# Fitting an antibody to the SMARCAL1 HARP domain

A tyrosine on a strand marks this site, where loops from both chains of an antibody Fv meet beside a helix. The target is the HARP domain of Xenopus tropicalis SMARCAL1 (SWI/SNF-related matrix-associated actin-dependent regulator of chromatin subfamily A-like protein 1).

Target sequence: ASGATRGRCVKHAESRFRVEVGYSAELIALFKTIPSKNYDPATKMWNFGLEDYASLMSEVQQLQSVELKALE

Starting Fv: VH: QVQLVQSGAEVKKPGASVKVSCKAFGYTFTDYFIHWVRQAPGQGLEWVGWISPKSGTTRYAQKFQGRVTMTRDTSISTAYMELSRLRSDDTAVYYCARDYVTEDYDKFDYWGQGTMVTVSS VL: DIQMTQSPSSVSASVGDRVTIACQASQSVIFFLNWYQQRPGKAPQLLIYKASSLQSGVPSRFSGSGSGTDFTLTINSLQPEDFATYYCQQQWGAETTFGGGTKLEIK

Folding the sequences together gives this model.
Amino acid sequence: ASGATRGRCVKHAESRFRVEVGYSAELIALFKTIPSKNYDPATKMWNFGLEDYASLMSEVQQLQSVELKALE
Amino acid sequence: QVQLVQSGAEVKKPGASVKVSCKAFGYTFTDYFIHWVRQAPGQGLEWVGWISPKSGTTRYAQKFQGRVTMTRDTSISTAYMELSRLRSDDTAVYYCARDYVTEDYDKFDYWGQGTMVTVSS
Amino acid sequence: DIQMTQSPSSVSASVGDRVTIACQASQSVIFFLNWYQQRPGKAPQLLIYKASSLQSGVPSRFSGSGSGTDFTLTINSLQPEDFATYYCQQQWGAETTFGGGTKLEIK
């Protein structure tokens, strides 16, 4: 949506993806609901197991404030 | 000068509903989540849920699913928590608190004064 | 659901003492842990966030340490105004949760 925070999902490790995105309090609150969540303080970025990819993308789609480009 | 001011004490009978308000002063209301936390007499703190004033999005503790509704009116910088089908163990002080959320910390830096809700027959 | 266990549930100490309060999480919360002080009849007040960061305006005699599952709040040189109940809170889980509290009584 116009004015939305934009980001992307990228490969993080075998069977994991990370989300590269600017600050969004609503997105971070959503991340905390994801079972495979992990936070890397060195990069200040969140990563997740691929088993949670579809549900995360579905929930992000419902946020009007954030758009994430899918994994390649 | 940041302040959260809550509505006054309520006395209710079992089965009724209560709606507590929390009016924000001294900051941009839509920039911070509002959480609700309750404390039964002589007991600890129990999280009820949060609302994003920007979008109206909510999350409730599992214990309160189906009985709590959180709303807000951004035109008057006010958040609300409504709890239905009250029972005696809902007797508590209900607090609102402002949450500053970042990627690597969250903190409830300002709290309302609390609203005592008493449920008795 | 992440359960937070505080110990002790109460402690009596004298002015000038060093007091340590423990908080244990049922699973790692990394450093998403806060400490609050609640004086009788008042709302809680933030003391420590991100496990060890001191909130503005909080006296330096308060400090926090730990990561993962085990955390401590330390009060050096206890003062009369420190009579209160202390709560830890995790902010890692989908639902934030508080410890059961530690009541500090001044002898």

Every structure and every verdict on binding here comes from computation, not measurement. Antibody residues carry H: or L: for the heavy or light chain, target residues have no prefix, and numbering is sequential along each chain. Each design is compared with the baseline, the best design so far.

## Around Tyr39 and the helix

Problem: What does L:I30M do in CDR-L1?

Solution: It ranks higher and becomes the baseline. L:Ile30 only grazes Tyr39, whereas methionine rests against it, probably because a longer, unbranched side chain reaches the ring more easily.

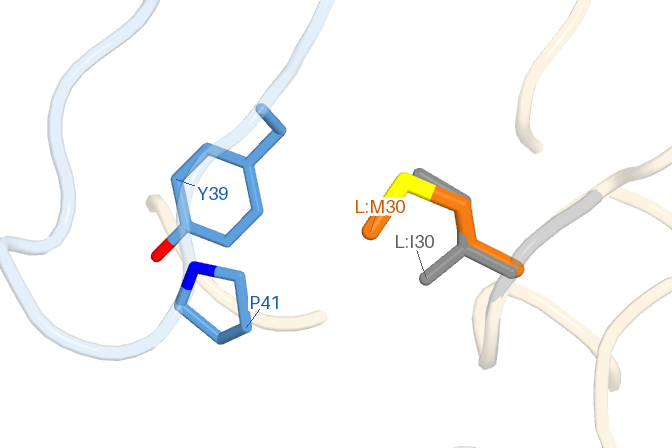
L:I30M beside Tyr39 and Pro41, with the old side chain gray, the new one orange and target residues blue. Each close-up shows one of several predicted models, with close polar atoms joined by dashes; the text follows the consensus of the predictions, so the two can differ.

Problem: How does H:V101L fare in CDR-H3?

Solution: It ranks far lower and is dropped. H:Val101 makes a backbone hydrogen bond to Tyr23 and lies against Ala25 and Ile28. With leucine, the complex cannot be modelled reliably; the loop as it stands may not accommodate the extra bulk.

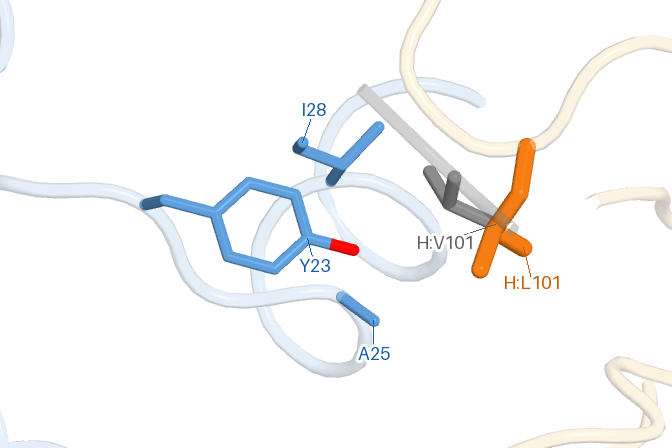
H:V101L with Tyr23, Ala25 and Ile28.

Problem: What follows from adding a charge to CDR-L3 with L:A94D?

Solution: The substitution is predicted to be deleterious, so alanine stays. Both residues touch Thr33. Elsewhere, contacts form with Ile28 and Lys37, but L:Met30 loses Tyr39 and L:Phe32 loses Trp46. Making room for a carboxylate may shift the light chain.

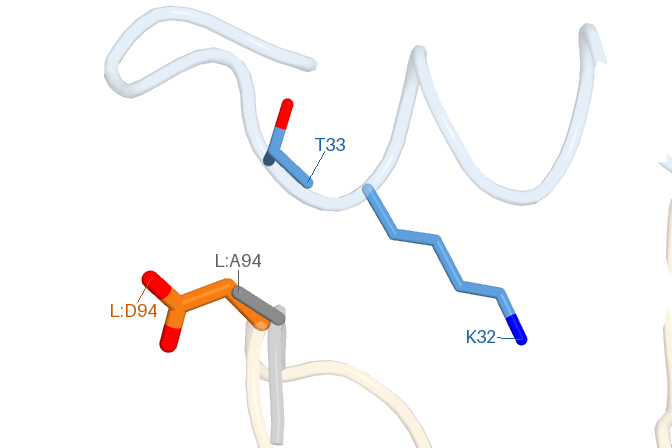
L:A94D near Lys32 and Thr33.

## The CDR3 loops at the strands and helix

Problem: What happens when H:D104P puts proline into CDR-H3?

Solution: The rank barely moves, and aspartate is retained. Its salt bridge to Lys44 gives way to proline packing against Tyr39 and Trp46, plus a backbone hydrogen bond to Lys32. H:Glu103 takes over the pairing with Lys44 while L:Met30 leaves Tyr39, so gains and losses plausibly cancel.

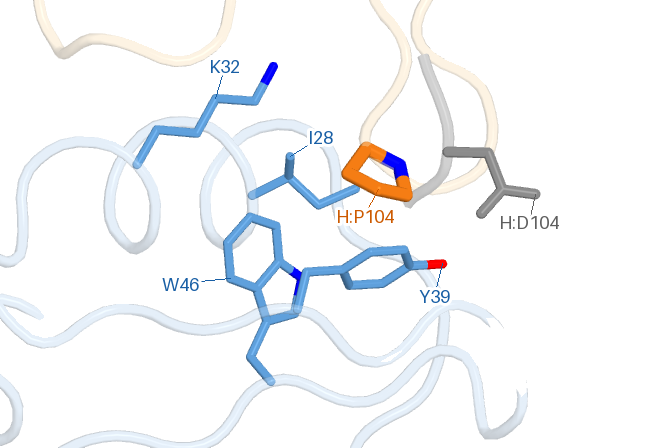
H:D104P with Ile28, Lys32, Tyr39 and Trp46, the old binder overlaid on the new pose.

Problem: Where does L:W92I, in CDR-L3, rank?

Solution: Far lower, and tryptophan stays. L:Trp92 spans Lys37, Asn38, Tyr39 and Trp46, while the isoleucine design has no dependable placement. A small branched side chain probably cannot replace the broad indole surface.

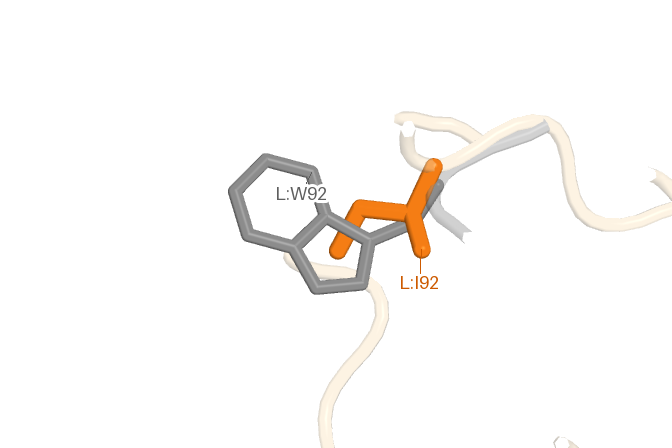
L:W92I, with the old binder overlaid on the new pose.

Problem: What is the effect of H:E103P in CDR-H3?

Solution: It is predicted to be beneficial and joins L:I30M in the baseline. Glutamate lies against Tyr39 and Lys44, and proline against Ile28 and Tyr39. Its nonpolar ring likely suits that patch and may steady the loop, although L:Phe32 loses contact with Trp46.

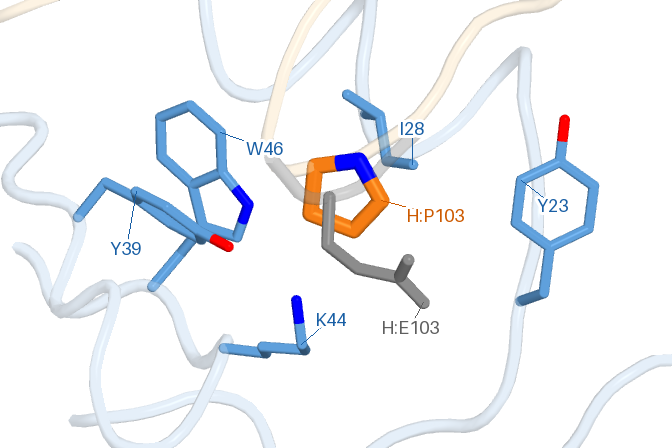
H:E103P among Tyr23, Ile28, Tyr39, Lys44 and Trp46.

Problem: How does H:V101L fare with H:Pro103 in place?

Solution: It is now predicted to be neutral and is not adopted. Leucine keeps Ala25 and reaches Ala29, but gives up Ile28 and the hydrogen bond to Tyr23. Only H:E103P separates this design from the earlier leucine design, so tolerance here appears to depend on the surrounding loop.

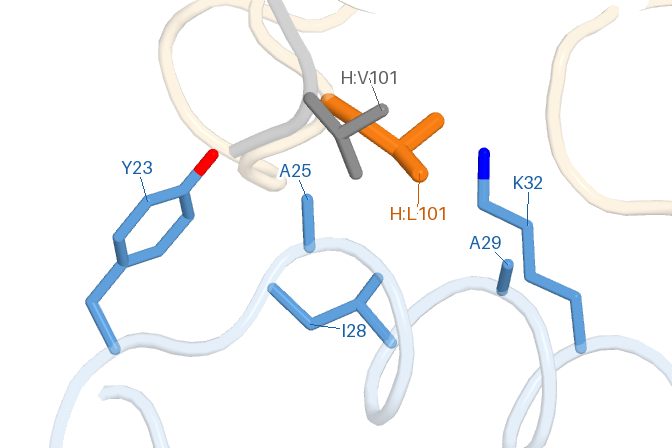
H:V101L with Tyr23, Ala25, Ile28, Ala29 and Lys32.

Problem: What comes of shortening a CDR-L3 side chain with L:Q91S?

Solution: The design ranks level with the baseline, which stands. Both residues hydrogen-bond to Lys32 through the backbone, which may explain why length matters little. Nearby, L:Phe31 loses Tyr39 and Pro41, while L:Met30 gains Pro41 and L:Phe32 gains Lys32.

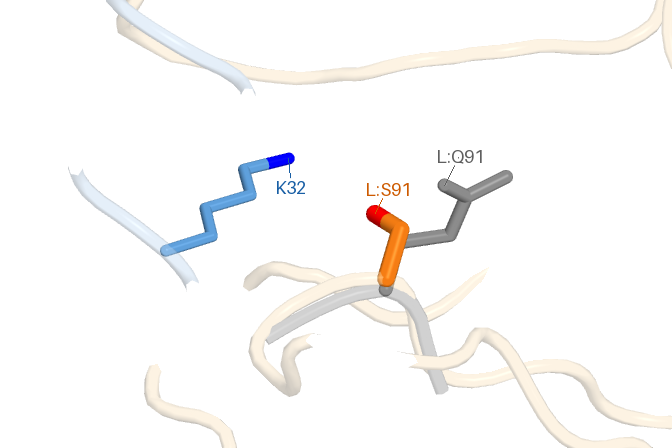
L:Q91S beside Lys32.

Problem: How does CDR-H3 respond to H:D104W?

Solution: The substitution is predicted to be strongly deleterious and is discarded. Tryptophan keeps aspartate's hydrogen bond to Tyr39 and presses against Tyr39 and Lys44, but cannot form the salt bridge. Despite new heavy-chain contacts, L:Phe31 and L:Phe32 both lose Tyr39, suggesting that the large ring displaces CDR-L1.

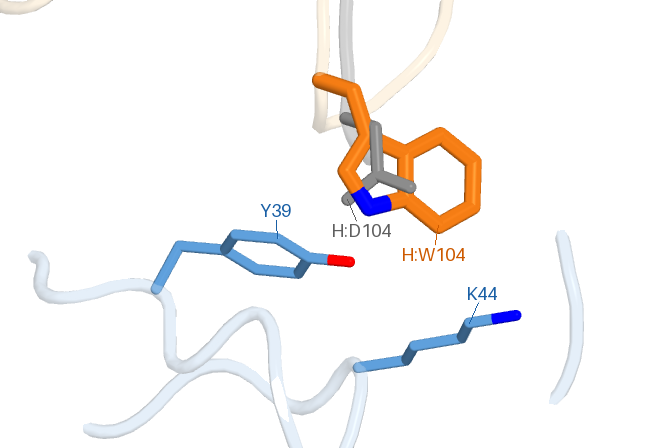
H:D104W with Tyr39 and Lys44.

## The helix face, from Ala25 to Thr33

Problem: What do H:F33V/H:W50L/H:D104M/L:G93Y do together, across all three heavy-chain CDRs and CDR-L3?

Solution: The design ranks far lower, and none is kept. In the baseline, H:Phe33 covers Ala25, Glu26 and Ala29, H:Trp50 meets Ala29, H:Asp104 bonds to Tyr39 and Lys44, and L:Gly93 brushes Lys32 and Lys37. The new complex is too uncertain to interpret. Losing aromatic cover on the helix may contribute, but no single substitution can be blamed.

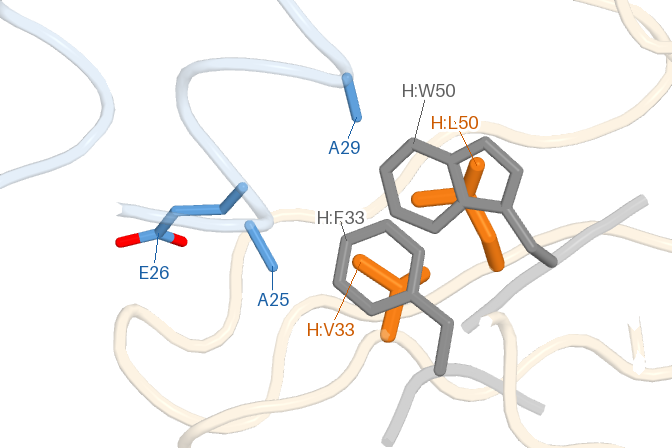
H:F33V/H:W50L facing Ala25, Glu26 and Ala29.

Problem: What does removing a CDR-H2 charge with H:R59Q do?

Solution: It is predicted to be neutral, and arginine remains. H:Arg59 leans on Thr33, which glutamine hardly reaches. That contact seems dispensable, or is offset by new ones such as H:Thr57 against Glu26.

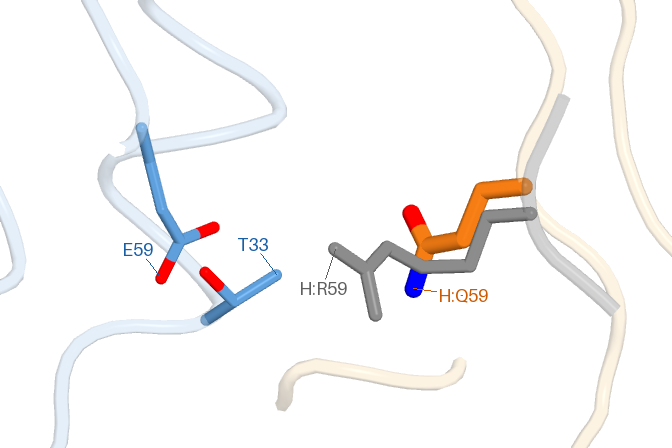
H:R59Q near the target's Thr33 and Glu59.

Problem: How does L:G93S, in CDR-L3, compare?

Solution: It ranks about the same and is not carried forward. Serine, like glycine, only skims Lys32 and Lys37. H:Asp104 loses its bonds to Tyr39 and Lys44, perhaps balanced by new contacts from H:Pro103 and L:Phe32 to Trp46.

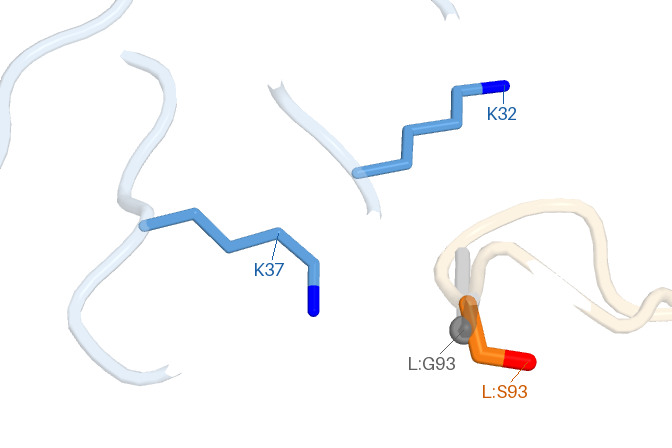
L:G93S with Lys32 and Lys37.

Problem: What results from H:V101L/H:Y105E/H:D106S/L:Q91S in the two CDR3 loops?

Solution: The design ranks slightly higher, and all four enter the baseline. H:Leu101 keeps valine's contacts with Tyr23, Ala25 and Ile28 and adds Ala29. Neither H:Tyr105 nor H:Glu105 steadily touches the target. H:Ser106 gives up aspartate's salt bridge to Lys32, while L:Ser91 preserves the backbone bond to that lysine. Fuller coverage of the helix may help, but the gain belongs to the set as a whole.

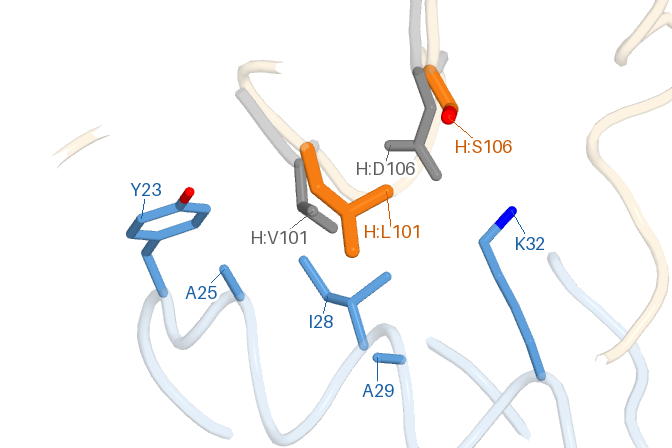
H:V101L/H:D106S with Tyr23, Ala25, Ile28, Ala29 and Lys32.

## Aromatic side chains of CDR-L1 and CDR-H2

Problem: What happens with L:F32I in CDR-L1?

Solution: It ranks lower, so phenylalanine stays. L:Phe32 sits against Tyr39, whereas isoleucine makes no lasting contact. H:Leu101 also loses Ala25 and its bond to Tyr23, though other heavy-chain residues bond to Tyr23 instead. The aromatic contact may help position the whole Fv.

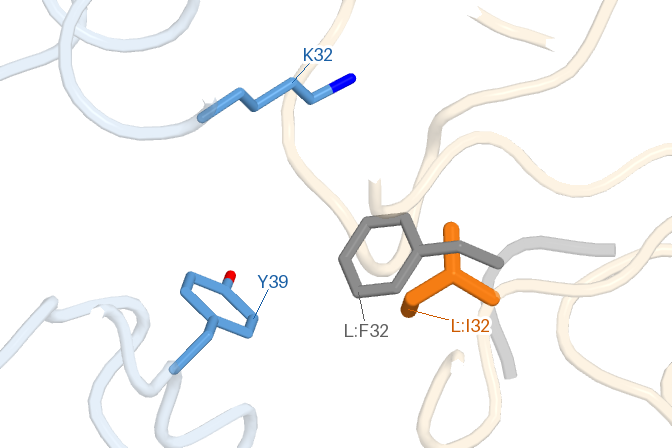
L:F32I near Lys32 and Tyr39.

Problem: And what happens with H:W50L alone, in CDR-H2?

Solution: It is predicted to be neutral, leaving the baseline unchanged. Leucine loses tryptophan's contact with Ala29, but H:Arg59 settles against Ala29 and Leu30, possibly compensating.

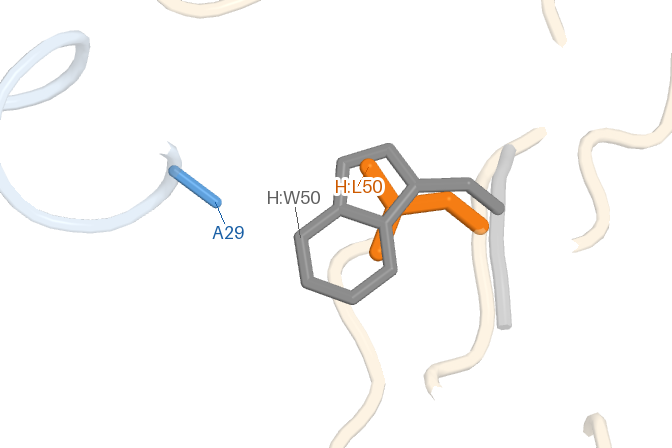
H:W50L beside Ala29.

## The whole interface

The best design carries H:V101L/H:E103P/H:Y105E/H:D106S and L:I30M/L:Q91S. It ranks far higher than the start, and its interface is predicted with confidence.

Final Fv: VH: QVQLVQSGAEVKKPGASVKVSCKAFGYTFTDYFIHWVRQAPGQGLEWVGWISPKSGTTRYAQKFQGRVTMTRDTSISTAYMELSRLRSDDTAVYYCARDYLTPDESKFDYWGQGTMVTVSS VL: DIQMTQSPSSVSASVGDRVTIACQASQSVMFFLNWYQQRPGKAPQLLIYKASSLQSGVPSRFSGSGSGTDFTLTINSLQPEDFATYYCQQSWGAETTFGGGTKLEIK

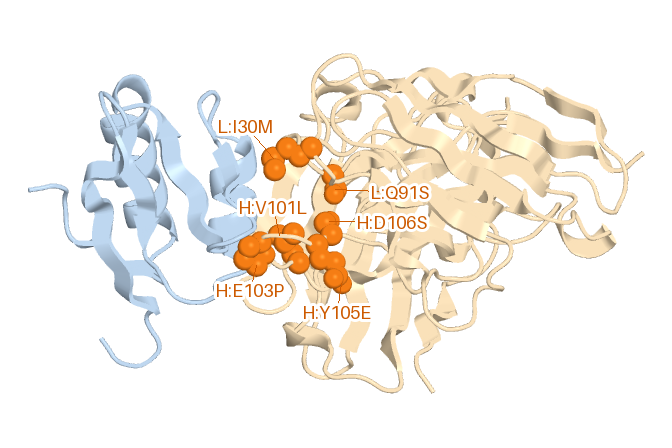
The final complex, with the target pale blue, the binder pale orange and side chains that differ from the start as orange spheres.

The predictions favor a binder that surrounds Tyr39 with nonpolar side chains: a long, flexible L:Met30, a compact H:Pro103, and aromatic rings at L:Phe32 and especially L:Trp92. L:Phe31 joins this cluster but is never substituted. Beside it, H:Asp104 pairs with Lys44, although modest size may matter more than charge, since proline is tolerated there in an earlier baseline.

Along the helix, the favored design lays H:Phe33 and H:Leu101 over Ala25 and Ala29, while H:Ser52 and H:Ser55 hydrogen-bond to Glu26. Of these, only the leucine is tested alone, and it is tolerated only in designs with H:Pro103. Lys32 is met by the backbone of L:Ser91, and the best design does without a salt bridge to it. H:Trp50 and H:Arg59 can each be shortened with little predicted effect.

The predictions argue against trading L:Trp92 or L:Phe32 for isoleucine, placing an acidic side chain at L:Ala94, or putting a bulky ring at H:Asp104. More broadly, they favor keeping the light chain settled around Tyr39.